The target is cytochrome c oxidase assembly factor 6.

Target sequence: MINFLFVFGAVMTAPNSAERKACWDARDHLWKCLDDNDDNVASCQRFQSEFEAKCPAQWVKYFTKRRDFLKYKEKMQTEGFAPAEGPQGAS

Starting minibinder sequence: SSEEEIEKMIREQAEELVDILMEQYGVDDEESEKELLEIGEEVIEKDNKEEVEKFEEYAKERIEEKRNQ

Modelled complex:
């Protein structure tokens, strides 16, 4: 950001606003692709690569855990409570 | 149980998020960690992307405020 290509502690420890936005946008693009492709990462490899390139490794790890959590929670809410049952009917 | 596993995952996410933010801004005191963890768990439990983004901005502001003290 700023004026330099310097790899100093501040740059390595605290991304600026533009870097943060690029990381979060890349995550959103990846997640949208995964949503559209049934979580098939191979179909979204370009977005996965961009995500890993734009985000610090710690953020990649965090966002990956968060997606796993969201998928796990969705699975438990739909499969754990009413596994494979037909709809109870219209409400 | 699935609810116990969900609570564990929420806690792990909050801990990781707070650890990332504290490391990014160079904060290493337990008081800041405790404060951010309490808010972070609530934010993550709500499961809302926008709330997580707001939490990051909030944490940045709080850390900058403490740096000015």
């Amino acid at each position: 950001m700023i004026n330099f290509l310097f790899v100093f502690g501040a740059v390595m420890t605290a991304p600026n606003s533009a870097e943060r936005k690029a990381c979060w946008d890349a995550r959103d693009h990846l997640w949208k692709c995964l949503d559209d492709n049934d979580d098939n990462v191979a179909s979204c490899q370009r977005f996965q690569s961009e995500f890993e390139a734009k985000c610090p490794a710690q953020w990649v790890k965090y966002f990956t855990k968060r997606r796993d959590f969201l998928k796990y929670k969705e699975k438990m809410q739909t499969e754990g409570f009413a596994p494979a049952e037909g709809p109870q009917g219209a409400s | 149980s699935s609810e116990e596993e969900i609570e564990k995952m929420i806690r792990e996410q909050a801990e990781e998020l707070v650890d990332i933010l504290m490391e990014q801004y160079g904060v290493d005191d337990e008081e800041s960690e405790k404060e951010l963890l309490e808010i972070g768990e609530e934010v993550i439990e709500k499961d809302n992307k926008e709330e997580v983004e707001k939490f990051e901005e909030y944490a940045k502001e709080r850390i900058e405020e403490k740096r000015n003290q």

Every structure and binding outcome described here is computed rather than measured.

## Step 1: E56R

The E56R variant is predicted to be a weaker binder than the reference, meaning the best design so far, here the starting one. Binder E56, in helix 3, forms a salt bridge with target R20 and lies against target W59. With arginine, the complex cannot be modelled reliably, plausibly because repulsion replaces the attraction to R20. E56 is retained.

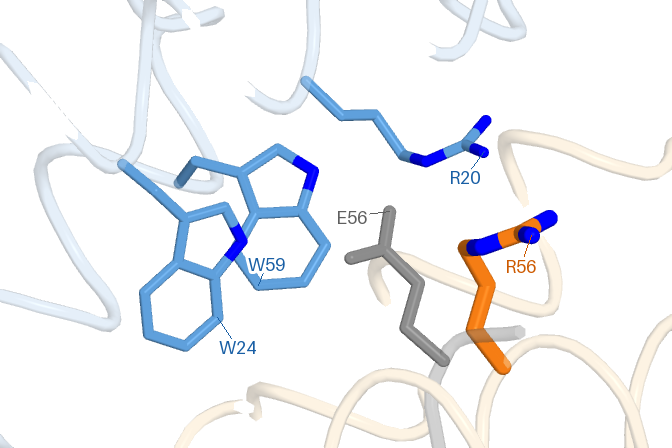
E56R is shown with the old side chain in gray, the new one in orange, and target R20, W24 and W59 in blue. Each close-up shows one of several predicted models, with close polar atoms joined by dashes; the discussion ignores those that don't recur across predictions.

## Step 2: E5F+E56W

In the E5F+E56W variant, predicted recognition of the target is far poorer. In the reference, binder E5 in helix 1 rests on target Y72, and binder E56 pairs with target R20. The variant has no dependable placement and is dropped. Losing the salt bridge may contribute, but the effects of the two aromatic residues cannot be separated.

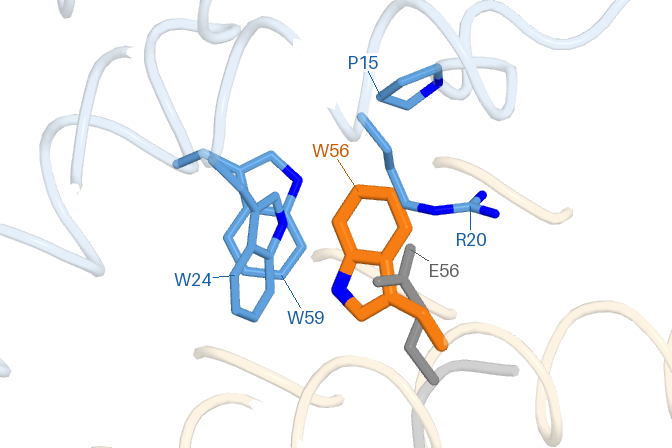
E56W is shown with target P15, R20, W24 and W59.

## Step 3: E5A

Computed binding after E5A is on par with that of the reference. Alanine only grazes target Y72, against which the longer glutamate packs. That contact therefore appears to contribute little, and the reference is unchanged.

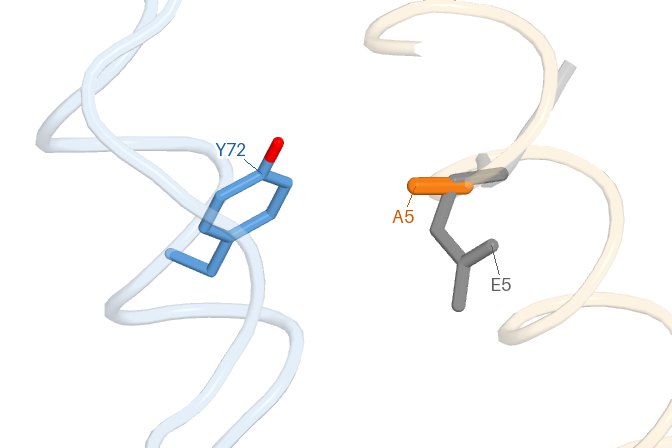
E5A is shown with target Y72.

## Step 4: D47E

The D47E variant is predicted to bind much like the reference. Binder D47, in the loop before helix 3, forms salt bridges with target R66 and K73 and touches target L70. Glutamate keeps the bridge to K73 and packs against that residue and target F69. The site seems to accept either length of acidic side chain, and D47 stays.

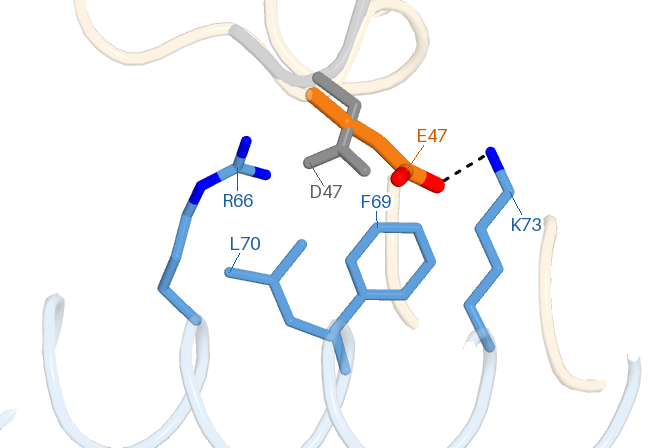
D47E is shown with target R66, F69, L70 and K73.

## Step 5: D47R

In the D47R variant, modelled recognition of the target is poorer. Arginine puts a positive charge where the aspartate pairs with target R66 and K73, and no reliable binding mode emerges. Since glutamate is tolerated, charge reversal is the likely cause. The substitution is discarded.

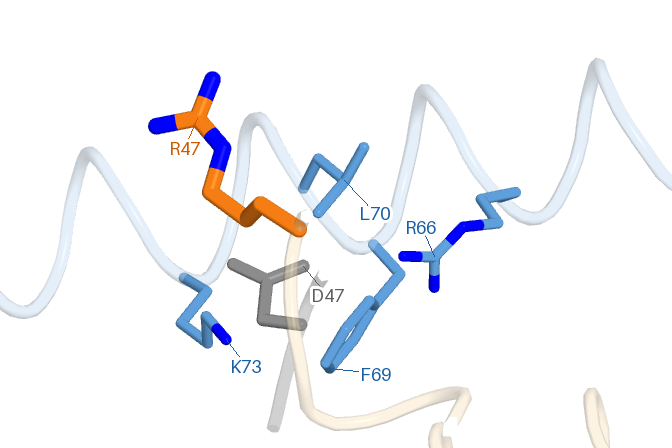
D47R is shown with target R66, F69, L70 and K73.

## Step 6: I6M

Binding after I6M is expected to match that of the reference. Binder I6, in helix 1, sits against the rings of target F69 and Y72. Methionine preserves this hydrophobic packing and also reaches target K73, with no evident benefit, so I6 remains.

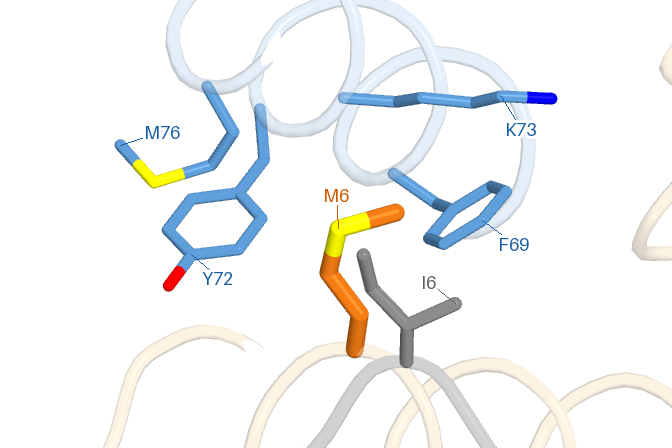
I6M is shown with target F69, Y72, K73 and M76.

## Step 7: I10L

The I10L variant is essentially no different from the reference in predicted binding. At this helix 1 position, both isoleucine and leucine contact target F69. The ring appears to be served equally well by either branching pattern, and I10 is kept.

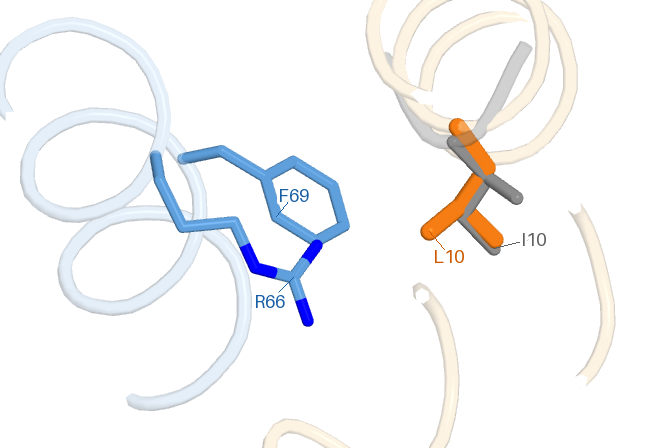
I10L is shown with target R66 and F69.

## Step 8: D47I

In the D47I variant, computed recognition of the target is far poorer. Isoleucine cannot replace the binder loop's salt bridges to target R66 and K73, and the position of the binder becomes uncertain. Together with the glutamate and arginine results, this suggests that the basic patch favors an acidic partner. D47 is retained.

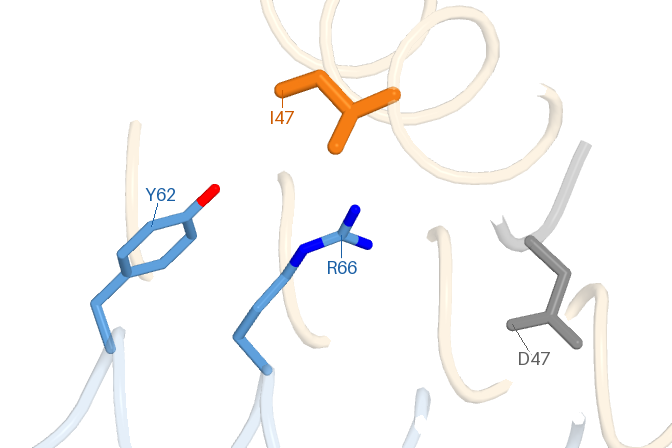
D47I is shown with target Y62 and R66, with the old binder superimposed on the new pose.

## Step 9: L17W

Predicted binding after L17W is worse than that of the reference. Binder L17, in helix 1, nestles against target W59 and Y62. The variant yields no trustworthy arrangement, perhaps because the indole is too large for the space beside these rings. Leucine stays.

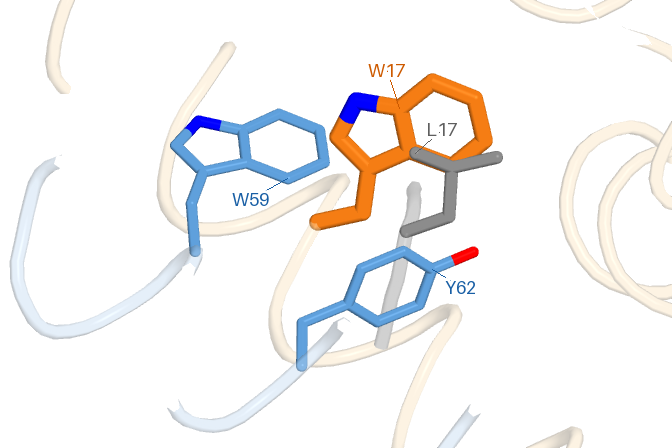
L17W is shown with target W59 and Y62.

## Step 10: E5W

The E5W variant is predicted to bind about as well as the reference. Tryptophan keeps the contact with target Y72 and extends to target F69, G86 and P87. Binder I6 gains target M76, while binder M9 loses target Y72 and binder E16 loses target K65. E5 is kept. The tolerance of a large ring here points toward E56W as the problem in step 2, without proving it.

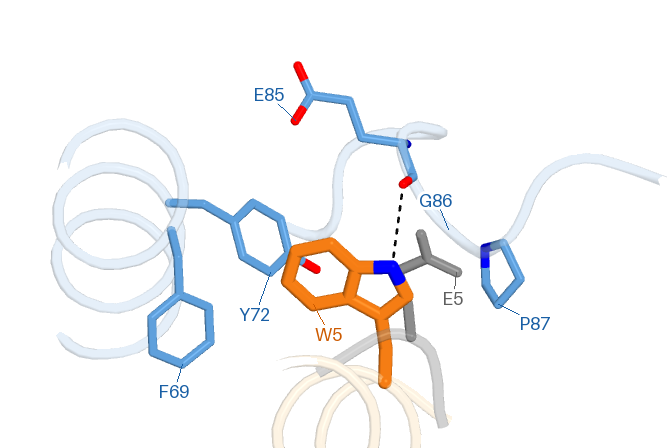
E5W is shown with target F69, Y72, E85, G86 and P87.

## Step 11: E53D

In the E53D variant, modelled recognition of the target is intact. Binder E53, in helix 3, lies against target W24, which the shorter aspartate scarcely reaches. This packing seems dispensable, and the reference stands.

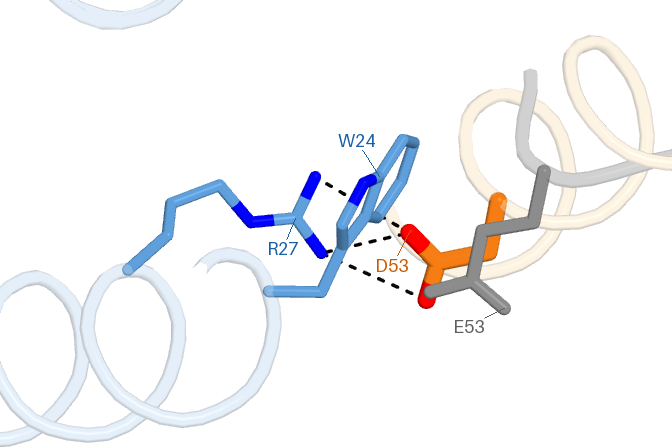
E53D is shown with target W24 and R27.

## Step 12: E23H

Computed binding after E23H is level with that of the reference. Binder E23, in helix 1, hydrogen-bonds to target Q58, whereas histidine only brushes target M12 and Q58. Contacts of binder S2 with target M76 and binder E16 with target K65 also lapse. None of these interactions appears essential, and the substitution is not adopted.

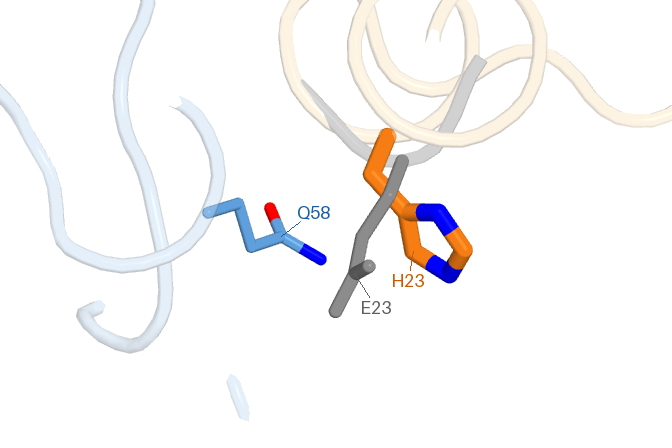
E23H is shown with target Q58.

## Step 13: K54I

The K54I variant is predicted to be a stronger binder than the reference. Neither side chain at this helix 3 position makes a persistent target contact. Elsewhere, target R66 gains a backbone hydrogen bond with binder K46 and loses its salt bridge with binder D47. These contacts do not explain the gain, although an indirect effect on the binder's own packing is possible. The variant becomes the reference.

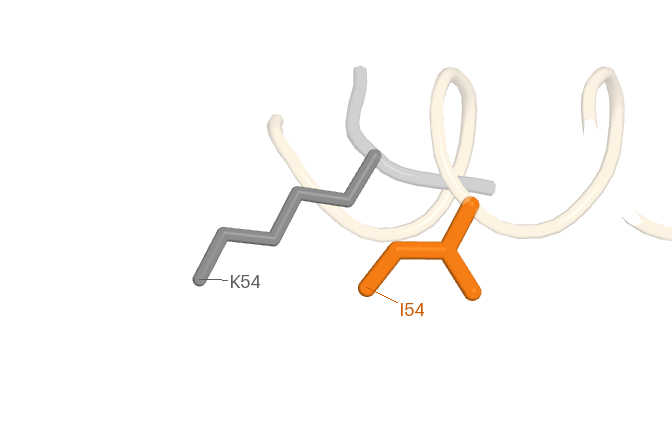
K54I is shown, with no target residue near enough to be drawn.

## Step 14: E16L

In the E16L variant, predicted recognition of the target is preserved. In the current reference, binder E16 in helix 1 packs against target K61 and Y62 and forms salt bridges with target K61 and K65. Leucine packs against the same residues, while backbone hydrogen bonds between binder E45 and target K73 and between binder K46 and target R66 disappear. Nonpolar contact may roughly offset the polar losses. The reference is unchanged.

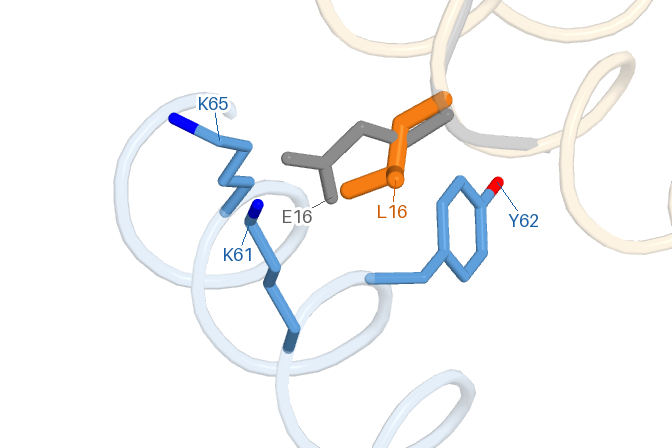
E16L is shown with target K61, Y62 and K65.

## Step 15: M9Y+E56W

Modelled binding after M9Y+E56W is far worse than that of the reference. Binder M9, in helix 1, lies against target D68, F69 and Y72, and binder E56 pairs with target R20. The variant cannot be placed with confidence and is rejected. Both pairs containing E56W fare very badly, which implicates the loss of that salt bridge, but E56W is not tested alone and M9Y may also be harmful.

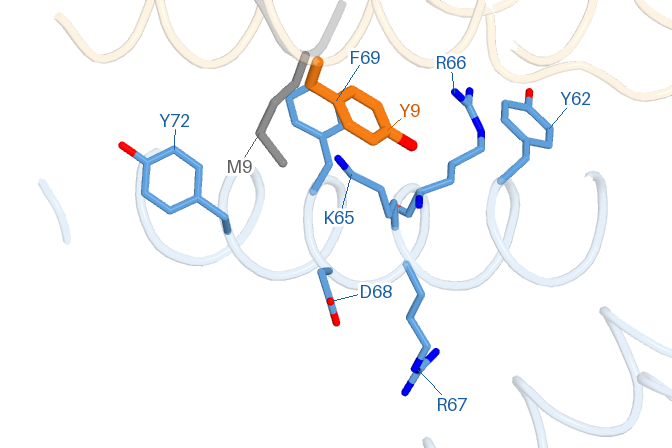
M9Y is shown with target residues including K65, D68, F69 and Y72.

## Step 16: E16I

The E16I variant is predicted to be a far stronger binder than the reference. Isoleucine gives up the glutamate's salt bridges and packs against target K61, Y62 and K65, while binder E12 takes over the pairing with K65. Binder L21 loses contact with target W59, and binder E23 loses its hydrogen bond to target Q58.

A tyrosine ring and the aliphatic stems of lysines offer a suitable surface for a nonpolar residue. However, leucine touches the same residues without a gain, so hydrophobicity alone is not the explanation. The β-branched shape of isoleucine may seat the helix more favorably. E16I joins K54I in the reference.

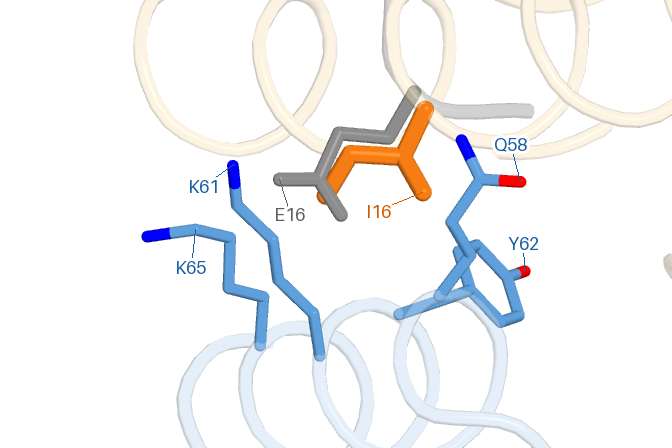
E16I is shown with target Q58, K61, Y62 and K65, with the old binder superimposed on the new pose.

## Step 17: Q13M+Y25E

In the Q13M+Y25E variant, computed recognition of the target is better. Both positions are in helix 1. Methionine keeps the glutamine's packing against target Y62, K65, R66 and F69 but lacks its hydrogen bond to R66. Binder Y25 touches target F8, whereas E25 has no lasting target contact. Binder I44 exchanges a backbone hydrogen bond to R66 for packing against F69, and binder D47 regains its salt bridge with R66.

A flexible nonpolar side chain may suit the aromatic surroundings of position 13, but neither substitution can be credited individually. Both are carried forward.

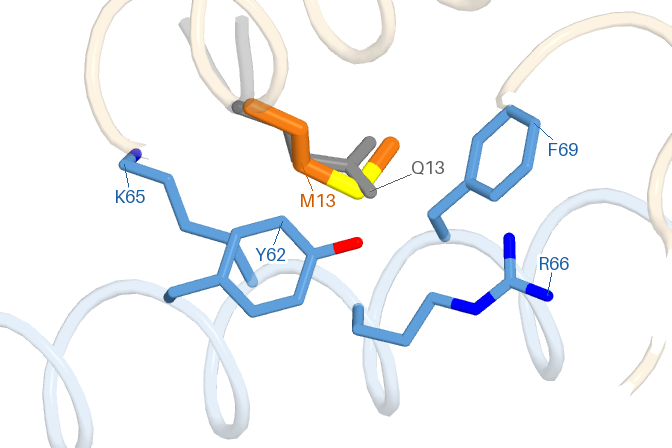
Q13M is shown with target Y62, K65, R66 and F69.

## Step 18: E51Y

Predicted binding after E51Y is far worse than that of the reference. Binder E51, in helix 3, packs against target Y62 and R66, forming a hydrogen bond with the first and a salt bridge with the second. Tyrosine makes no consistent target contact. Packing of binder I44 with target F69 and binder V52 with target Y62 is also lost, as is the backbone hydrogen bond between binder N48 and target R66. The carboxylate probably anchors this part of the binder, and E51 is retained.

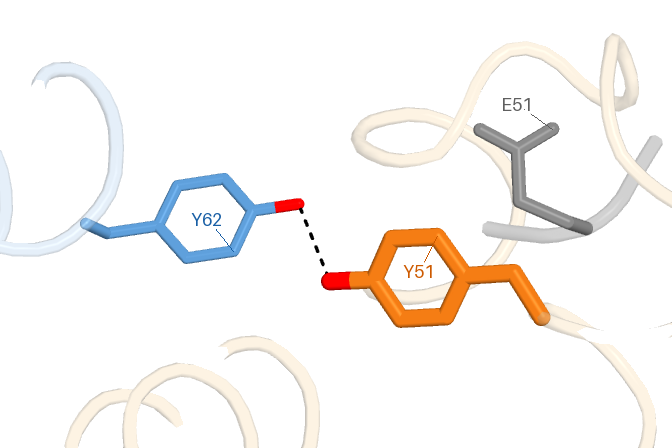
E51Y is shown with target Y62, with the old binder superimposed on the new pose.

## The final design

The best design carries Q13M+E16I+Y25E+K54I. It is predicted to bind far better than the starting design, and its interface is modelled with confidence.

Final sequence: SSEEEIEKMIREMAEILVDILMEQEGVDDEESEKELLEIGEEVIEKDNKEEVEIFEEYAKERIEEKRNQ

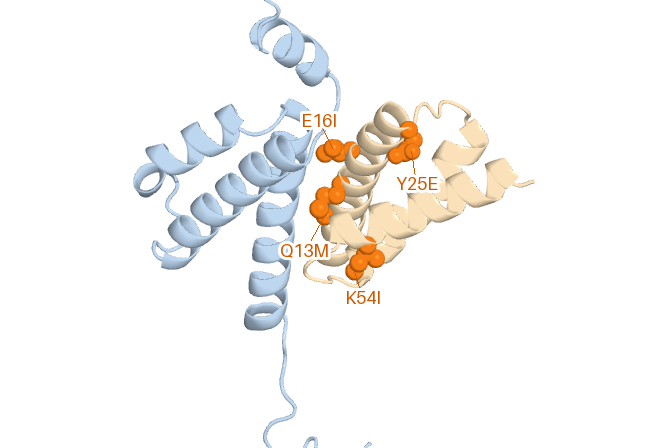
The whole final complex is shown with the target in pale blue, the binder in pale orange, and side chains that differ from the start as orange spheres.

## What the target wants from a binder

The predictions favor an aliphatic face on binder helix 1, laid along target W59, Y62, F69 and Y72. Binder I6, M9 and I10 cover the F69 and Y72 end, M13 and I16 occupy the middle around target Y62 and K65, and binder L17 and I20 meet target W59. Shape appears to matter at position 16, where isoleucine brings a large predicted gain and leucine none. Positions 6 and 10 accept conservative hydrophobic replacements.

Beside this face, the predictions favor acidic residues opposite the target's basic ones. Binder D47 pairs with target R66 and K73, binder E51 with target R66 while also hydrogen-bonding to target Y62, and binder E56 with target R20. Binder E12 pairs with target K65, although its contribution is untested. Isoleucine is favored over lysine at binder position 54 for reasons the contacts do not reveal, while positions 5, 23 and 53 tolerate the replacements tried.

The changes to avoid, according to these predictions, are charge reversal at binder position 47 or 56, isoleucine at 47, tyrosine at 51 and tryptophan at 17. Tryptophan at 56 is probably also unfavorable, though that evidence comes only from paired substitutions.